The target was an ATP-dependent RNA helicase from a Gammaproteobacteria bacterium.

Target sequence, possibly a single domain: MNRRTATVAQTATTTPDLIRNRVALLIRHYLSTRSPAIAASVVRHIEQLCDHPEFDGDSEERCMYLRLRRHWRWLSIAPTELRSHV

Starting minibinder sequence: NIELSEEEIEEVKEALKIALEMFKNGKSLDEVLEYLSEKYDIDDFFNYISFILLILESVEGKNYERAYEMLEDVPDPELREALKEVLEEYIREQ

The predicted pose of the binder on its target:
Amino acid sequence: MNRRTATVAQTATTTPDLIRNRVALLIRHYLSTRSPAIAASVVRHIEQLCDHPEFDGDSEERCMYLRLRRHWRWLSIAPTELRSHV
Amino acid sequence: NIELSEEEIEEVKEALKIALEMFKNGKSLDEVLEYLSEKYDIDDFFNYISFILLILESVEGKNYERAYEMLEDVPDPELREALKEVLEEYIREQ
């Protein structure tokens, strides 16, 4: 019954380029808000991009986004009050 | 797409230098980000502005260890070394 068929039509309108643009917009929104919730949304969109069935980037681009995801995840968890080693 | 032209590398390096100089002059991160958004077309080097933002946020919080970790993830080795030189000079002067 449910086998990645046309039921994923939403992803058919959501191309890798559209997701790249959404990541850019979210990062710009983070600049003005500094919101952990926006950082979490950046993480989710990076994952959506890198896991996209039609991802058209090379391995180097994918690696770059996954490295960025690590840092954005860190921003999404809590304020940077964790300065125990300073 | 990952590789930057020499001009793009110079632009990103200059952006970091200016941001750090503003910190030395007592500007806040918000003031730095406002200046950068007015002076540079962020869309032109979007992939690397994310690294600059992350570095600057770490530097504002004096978390230099994290700033260096973010530098290590910069894909372009020439840019990575250029930004490292700028950051090391700033930290040395602190």
């Amino acid at each position: 019954m449910n086998r990645r068929t046309a039921t994923v039509a939403q992803t058919a309108t959501t191309t890798p380029d559209l997701i790249r643009n959404r990541v850019a917009l979210l990062i710009r929104h983070y600049l003005s808000t500094r919101s952990p919730a926006i950082a979490a949304s950046v993480v989710r969109h990076i994952e959506q991009l890198c896991d996209h069935p039609e991802f058209d980037g090379d391995s180097e681009e994918r690696c770059m986004y996954l490295r960025l995801r690590r840092h954005w995840r860190w921003l999404s968890i809590a304020p940077t009050e964790l300065r125990s080693h300073v | 797409n990952i590789e930057l032209s020499e001009e793009e590398i110079e632009e990103v390096k200059e952006a970091l230098k200016i941001a750090l100089e503003m910190f030395k002059n007592g500007k806040s991160l918000d003031e730095v980000l406002e200046y950068l958004s007015e002076k540079y077309d962020i869309d032109d080097f979007f992939n690397y502005i994310s690294f600059i933002l992350l570095i600057l946020e770490s530097v504002e919080g004096k978390n230099y260890e994290r700033a260096y970790e973010m530098l290590e993830d910069v894909p372009d080795p020439e840019l990575r070394e250029a930004l490292k030189e700028v950051l090391e000079e700033y930290i040395r002067e602190q």

All structures and binding outcomes described here were computational predictions, and none was measured.

## Trial 1: F51M

The mutation F51M replaced a phenylalanine in the binder's third helix that rested against the target's Met64 and Leu68. It was predicted to render the binder less sticky, and the starting design was retained. The variant had no reliable bound position, suggesting that a flexible methionine filled this hydrophobic site less well than a rigid ring.

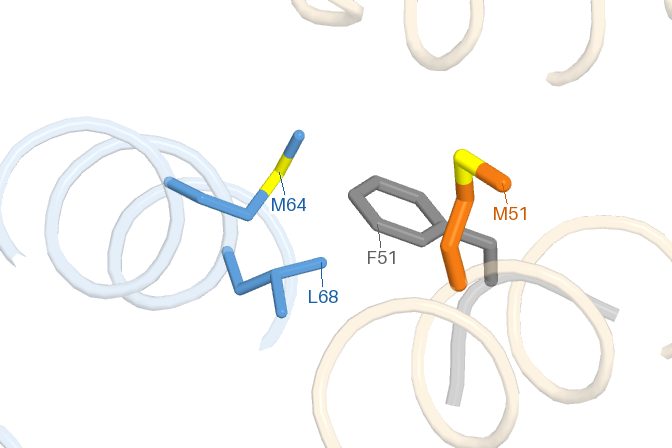
F51M beside target Met64 and Leu68, with the old side chain in gray, the new one in orange and target residues in blue. Dashes in these pictures mark polar contacts in a single prediction; only those that persist from model to model count as bonds in the text.

## Trial 2: S37Q + F46A + N47F

Binder Ser37, in the second helix, had no stable contact, while Phe46 and Asn47, in the third, touched target Ala24 and Met64 respectively. Together, the mutations favored predicted binding and were carried forward.

Gln37 reached target Leu31 and hydrogen-bonded to Ser32, Ala46 still met Ala24, and Phe47 covered both Met64 and Leu68. Binder Ser50 lost its hydrogen bond to target Trp72. Greater hydrophobic burial and the new polar contact plausibly helped, but no single mutation could be credited.

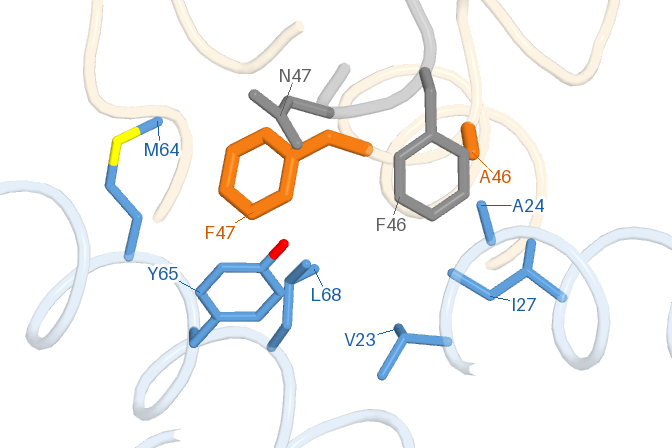
F46A + N47F near target Ala24, Ile27, Met64 and Leu68.

## Trial 3: M70R + P75V

Met70, in the binder's fourth helix, lay against target His71, and Pro75, in the following loop, against Met64. Following these mutations, the binder was expected to bind far less tightly than the best design so far, and both were discarded. No convincing complex emerged. Arginine may have been repelled by the target's own Arg67 and Arg70, or removing proline may have loosened the loop.

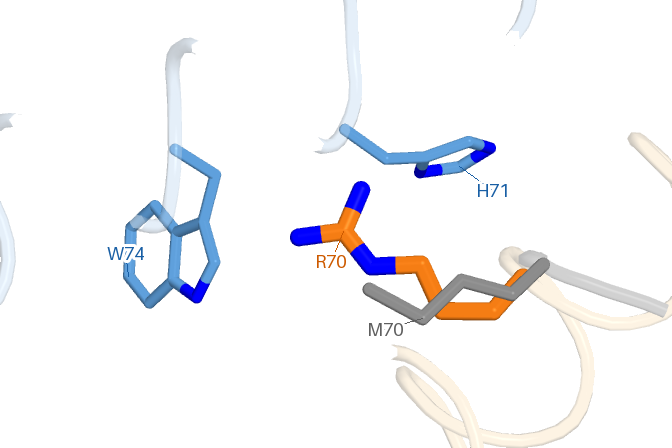
M70R, overlaid on the earlier design's pose, near target His71 and Trp74.

## Trial 4: E60L

Glu60, late in the binder's third helix, formed a salt bridge with target Arg34. The predicted effect of E60L was negligible, and it was not adopted. Leu60 found no lasting partner, while binder Ser50 regained its hydrogen bond to target Trp72. The salt bridge therefore appeared dispensable, as exposed ion pairs often are.

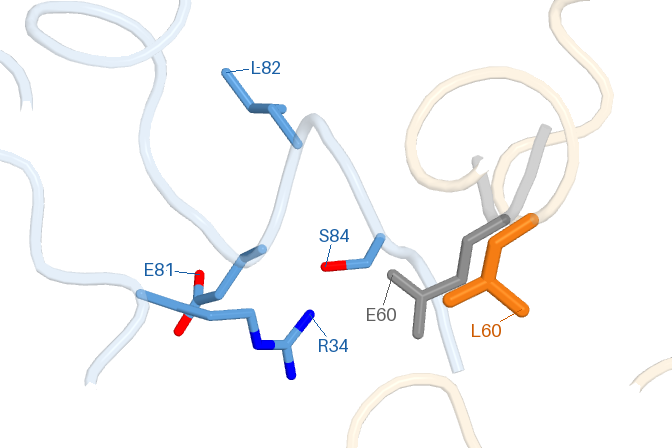
E60L near target Arg34 and Leu82.

## Trial 5: I2E + F47Y + D73E

Ile2, in the binder's N-terminal loop, touched target Glu61 and Met64, and binder Phe47 covered Met64 and Leu68. Asp73, in the fourth helix, lay against target Arg67, paired with Arg70 and hydrogen-bonded to His71. The combination made the modelled binder less sticky and was dropped.

Its placement on the target was uncertain. A carboxylate beside target Glu61, a hydroxyl on the hydrophobic patch or a longer acid at position 73 could each have been responsible.

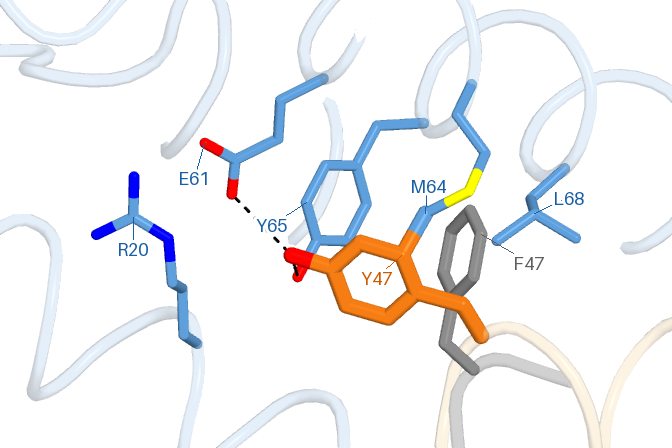
F47Y among target Met64, Tyr65 and Leu68.

## Trial 6: D73N

D73N removed the charge from the binder aspartate that engaged target Arg67, Arg70 and His71, while preserving its size. This strongly disfavored predicted binding and was rejected. No dependable binding mode remained. Because asparagine can hydrogen-bond but cannot form a salt bridge, this basic patch probably required a negative charge.

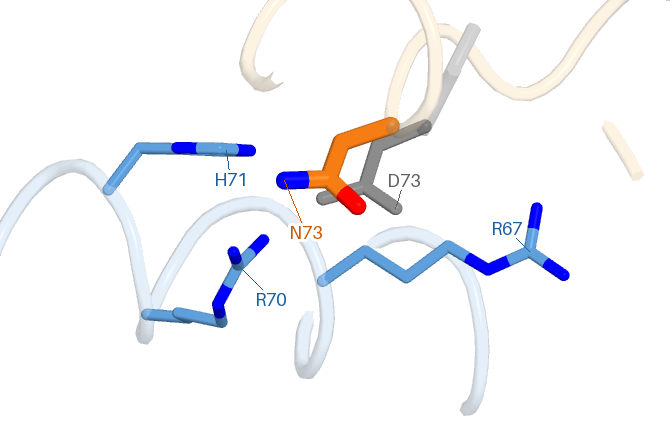
D73N, overlaid on the earlier pose, facing target Arg67, Arg70 and His71.

## Trial 7: I2L + F51R

Binder Ile2 contacted target Glu61 and Met64, and Phe51 now leaned on Leu68. With both replaced, binding was expected to be much weaker, and neither mutation was kept. The variant could not be placed with confidence. Forcing a charge against a hydrophobic surface seemed a likelier cause than the conservative leucine substitution, although the two were not separated.

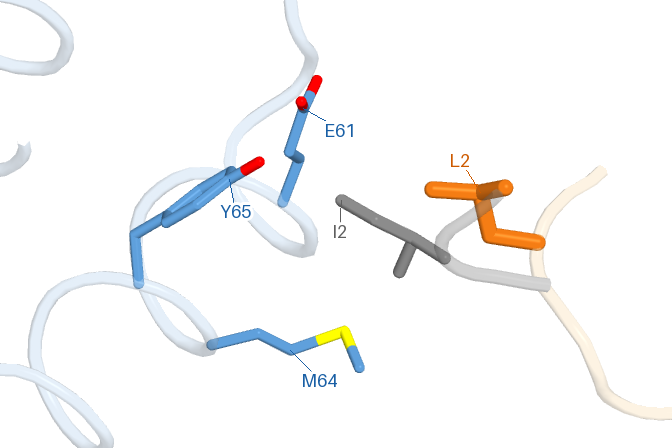
I2L, overlaid on the earlier pose, near target Glu61, Met64 and Tyr65.

## Trial 8: L54Q + E57W

In the binder's third helix, Leu54 sat against target His71 and Leu75, and Glu57 hydrogen-bonded to Tyr30. The pair was computed to be unfavorable and was set aside. No well-defined complex resulted. Glutamine may have been too polar for its site, or tryptophan too bulky to replace a hydrogen-bonding glutamate.

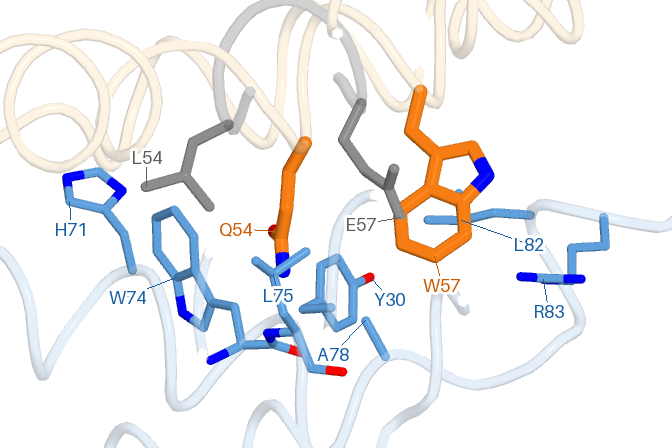
L54Q + E57W near target Tyr30, His71, Trp74 and Leu75.

## Trial 9: L54E

L54E placed an acid where the binder's leucine met target His71 and Leu75. It was predicted to make the binder far less sticky, leaving the best design so far unchanged. The variant lacked a reliable bound position, probably because burying a carboxylate beside leucine carries a large desolvation cost.

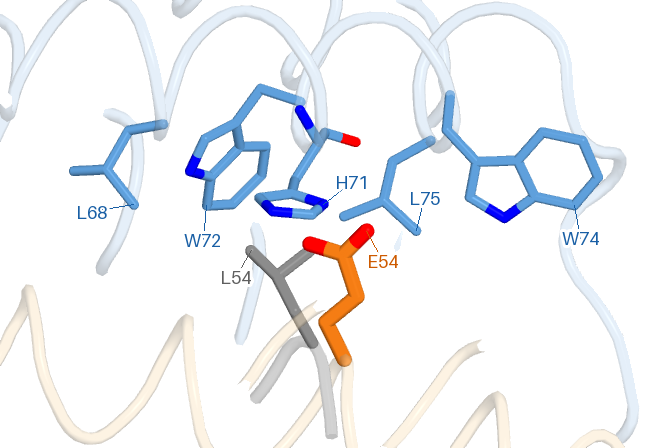
L54E, overlaid on the earlier pose, among target Leu68, His71, Trp72 and Leu75.

## Trial 10: M70V

M70V shortened the binder side chain resting on target His71. It favored binding in the prediction and was carried forward. Val70 kept that contact, while binder Leu33 lost touch with target Leu31 and binder Glu60 lost its salt bridge to Arg34. The contacts did not explain the gain, although a compact side chain may simply have fitted better.

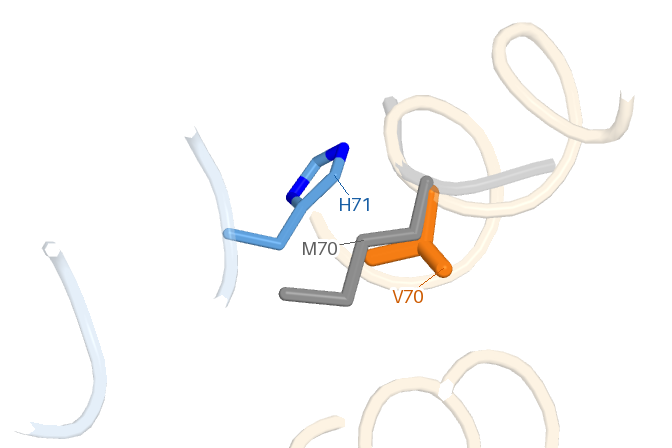
M70V beside target His71.

## Trial 11: N1S + G61I

Neither Asn1, at the binder's N-terminus, nor Gly61, at the end of its third helix, made a consistent contact. Following N1S + G61I, tighter binding was expected, and both were retained.

Ser1 only grazed target Glu60, whereas Ile61 settled against target Trp74 and Arg83. The binder's Leu33 and Glu60 also recovered the contacts lost in trial 10. Covering the tryptophan was a plausible source of the gain, though G61I was not tested alone.

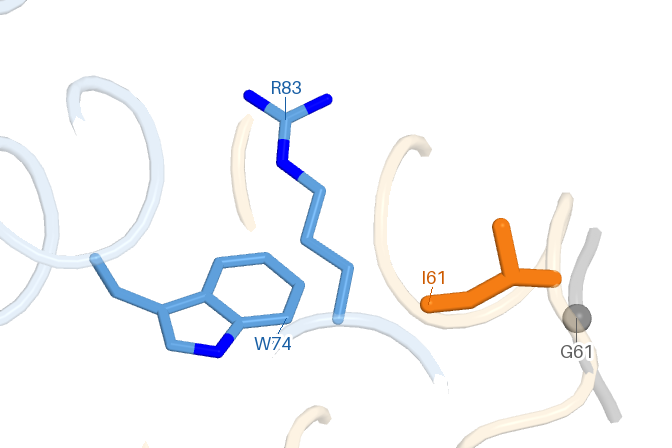
G61I beside target Trp74 and Arg83.

## Trial 12: D73E

D73E lengthened the binder acid that touched target Arg67, paired with Arg70 and hydrogen-bonded to His71. The predicted effect was strongly unfavorable, and aspartate was kept.

Glu73 formed salt bridges with both arginines but lost the hydrogen bond to His71, and binder Ile61 no longer reached target Arg83. Together with D73N, this suggested that the site needed both the charge and the short reach of aspartate, and that an extra salt bridge could not compensate for altered geometry.

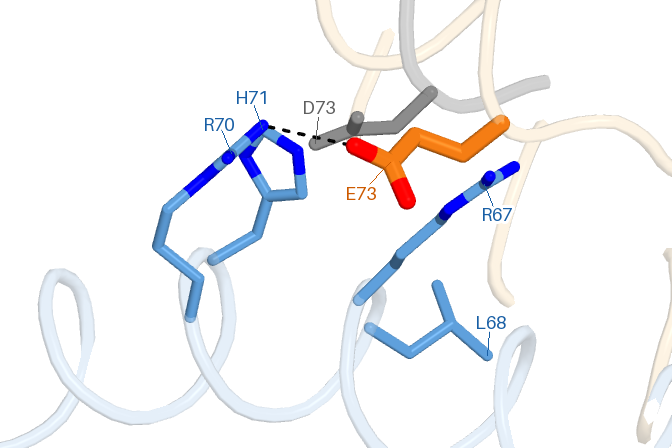
D73E facing target Arg67, Arg70 and His71.

## Trial 13: E60R

E60R reversed the charge of the binder glutamate paired with target Arg34. It rendered the modelled binder stickier and entered the best design so far.

Arg60 lay close to the like charge of Arg34 but hydrogen-bonded to the backbone of target Leu82. Binder Ala46 gained contact with target Ile27, and binder Glu57 exchanged target Tyr30 and Leu75 for Trp74 and Leu82, while binder Ile61 lost Arg83. The backbone bond, which leucine's side chain could not have made, and the repacking may have outweighed the repulsion.

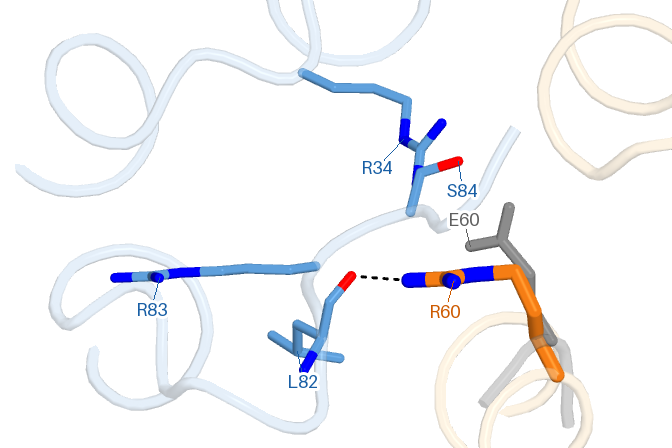
E60R near target Arg34, Leu82 and Arg83.

## Trial 14: L54P + R60E + R66Y

Binder Leu54 touched target His71 and Leu75, Arg60 bonded to the Leu82 backbone, and Arg66, in the fourth helix, lay on Trp74. The three mutations heavily disfavored predicted binding and were abandoned. No credible complex was obtained. Proline probably disrupted the central interface helix, and R60E also undid the previous gain, so little could be concluded about tyrosine.

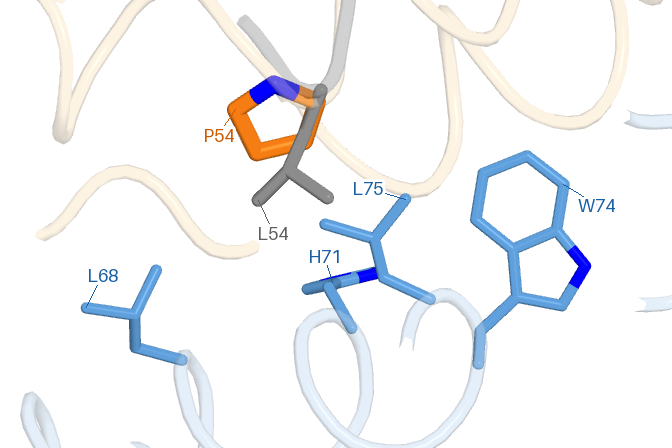
L54P, overlaid on the earlier pose, near target His71, Trp74 and Leu75.

## Trial 15: L54A

L54A trimmed the binder leucine that contacted target His71 and Leu75. The binder was then expected to bind less tightly, and the mutation was not kept.

Ala54 touched only His71. Binder Phe51 moved onto His71, and Leu53 and Glu57 onto Leu75, but binder Ala46 lost target Ala24 and Ile27, and Ile61 lost Glu81. In this background, neighboring side chains apparently compensated only partly for the missing bulk.

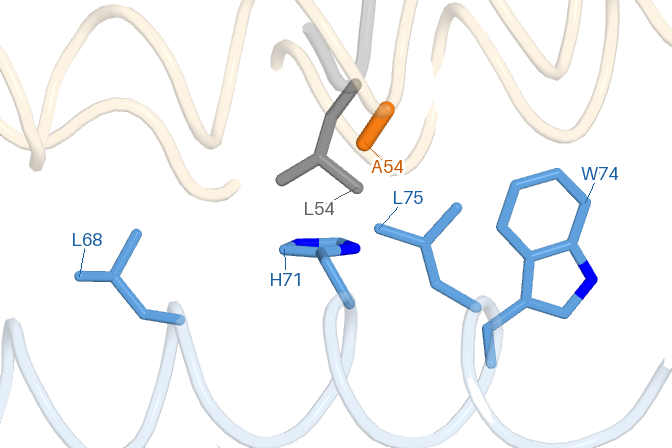
L54A among target Leu68, His71, Trp74 and Leu75.

## Trial 16: R66N

R66N shortened and neutralized the binder arginine lying on target Trp74. Its computed effect was unfavorable, and it was discarded.

Asn66 still touched Trp74, but binder Ala46, Phe47 and Glu57 lost target Ile27, Tyr65 and Leu82 respectively, and binder Arg60 approached the positive Arg83. A small amide probably covered the indole ring less well than arginine's long chain and flat guanidinium group.

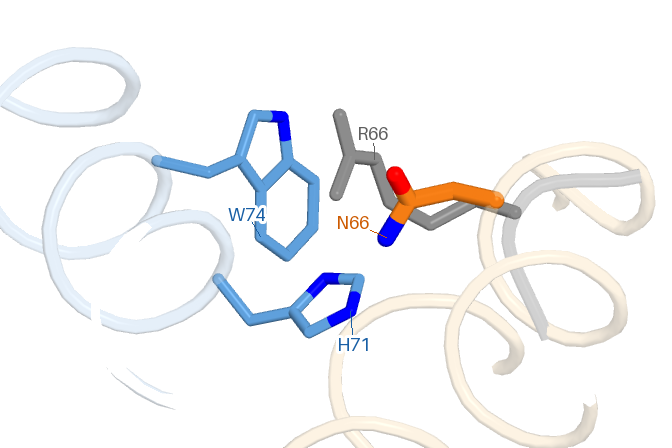
R66N near target His71 and Trp74.

## Trial 17: L54A + R66Y

These mutations replaced binder Leu54, against target His71 and Leu75, and binder Arg66, against Trp74. The pair was predicted to make the binder stickier and was carried forward.

Tyr66 lay on Trp74 and hydrogen-bonded to His71, which Ala54 also touched. Binder Phe51 gained target Met64 and His71, and Leu53 gained Leu75, while contacts with target Ile27, Leu31 and Arg34 thinned. Since L54A alone had been detrimental, the gain appeared to depend on tyrosine. Whether alanine made room for it or was merely tolerated remained unresolved.

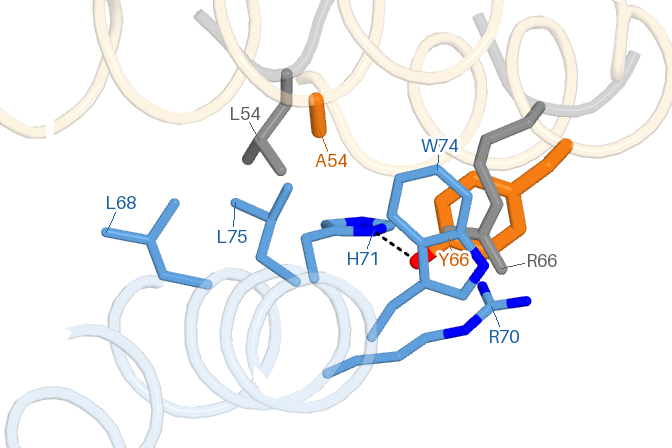
L54A + R66Y near target His71, Trp74 and Leu75.

## Trial 18: I61L

I61L altered the branching of the binder side chain touching target Trp74. It had an essentially neutral influence on predicted binding, and isoleucine was retained. Leu61 kept the tryptophan contact, while binder Leu33 regained target Arg34 and Ile2 lost target Glu61. The site seemed to accept either aliphatic shape.

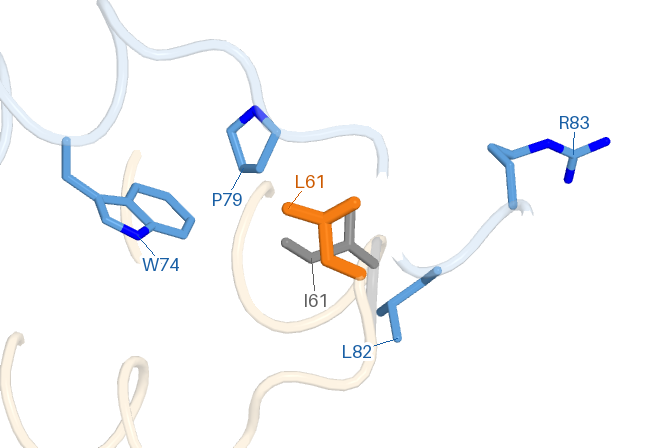
I61L near target Trp74, Pro79 and Leu82.

## The final design and the target's preferences

The best design overall came from trial 17 and carried N1S + S37Q + F46A + N47F + L54A + E60R + G61I + R66Y + M70V. It was predicted to bind far better than the starting design, with a confidently modelled interface.

Final sequence: SIELSEEEIEEVKEALKIALEMFKNGKSLDEVLEYLQEKYDIDDFAFYISFILAILESVRIKNYEYAYEVLEDVPDPELREALKEVLEEYIREQ

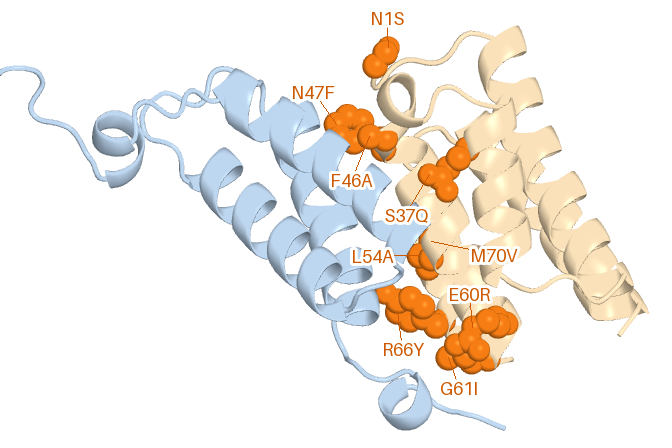
The final complex, with the target in pale blue, the binder in pale orange and side chains differing from the start as orange spheres.

The predictions favored a hydrophobic third helix, with phenylalanines at binder positions 47 and 51 over target Met64 and Leu68, and Leu53 against target Tyr30, Leu31, Trp72 and Leu75. Position 54 suited leucine, or alanine when accompanied by Tyr66. Around target His71 and Trp74, the favored binder residues were tyrosine at 66, valine at 70 and isoleucine or leucine at 61.

Among polar positions, binder Asp73 was the clearest requirement, matching target Arg67, Arg70 and His71 in charge and reach. Arginine was preferred at binder position 60. Binder Asp30 and Asp43 paired with target Arg34 and Arg28, although neither was varied.

The predictions argued against methionine or arginine at binder position 51, polar residues or proline at 54, asparagine at 66, and even conservative replacement of Asp73, with the evidence firmest where a mutation was tested alone.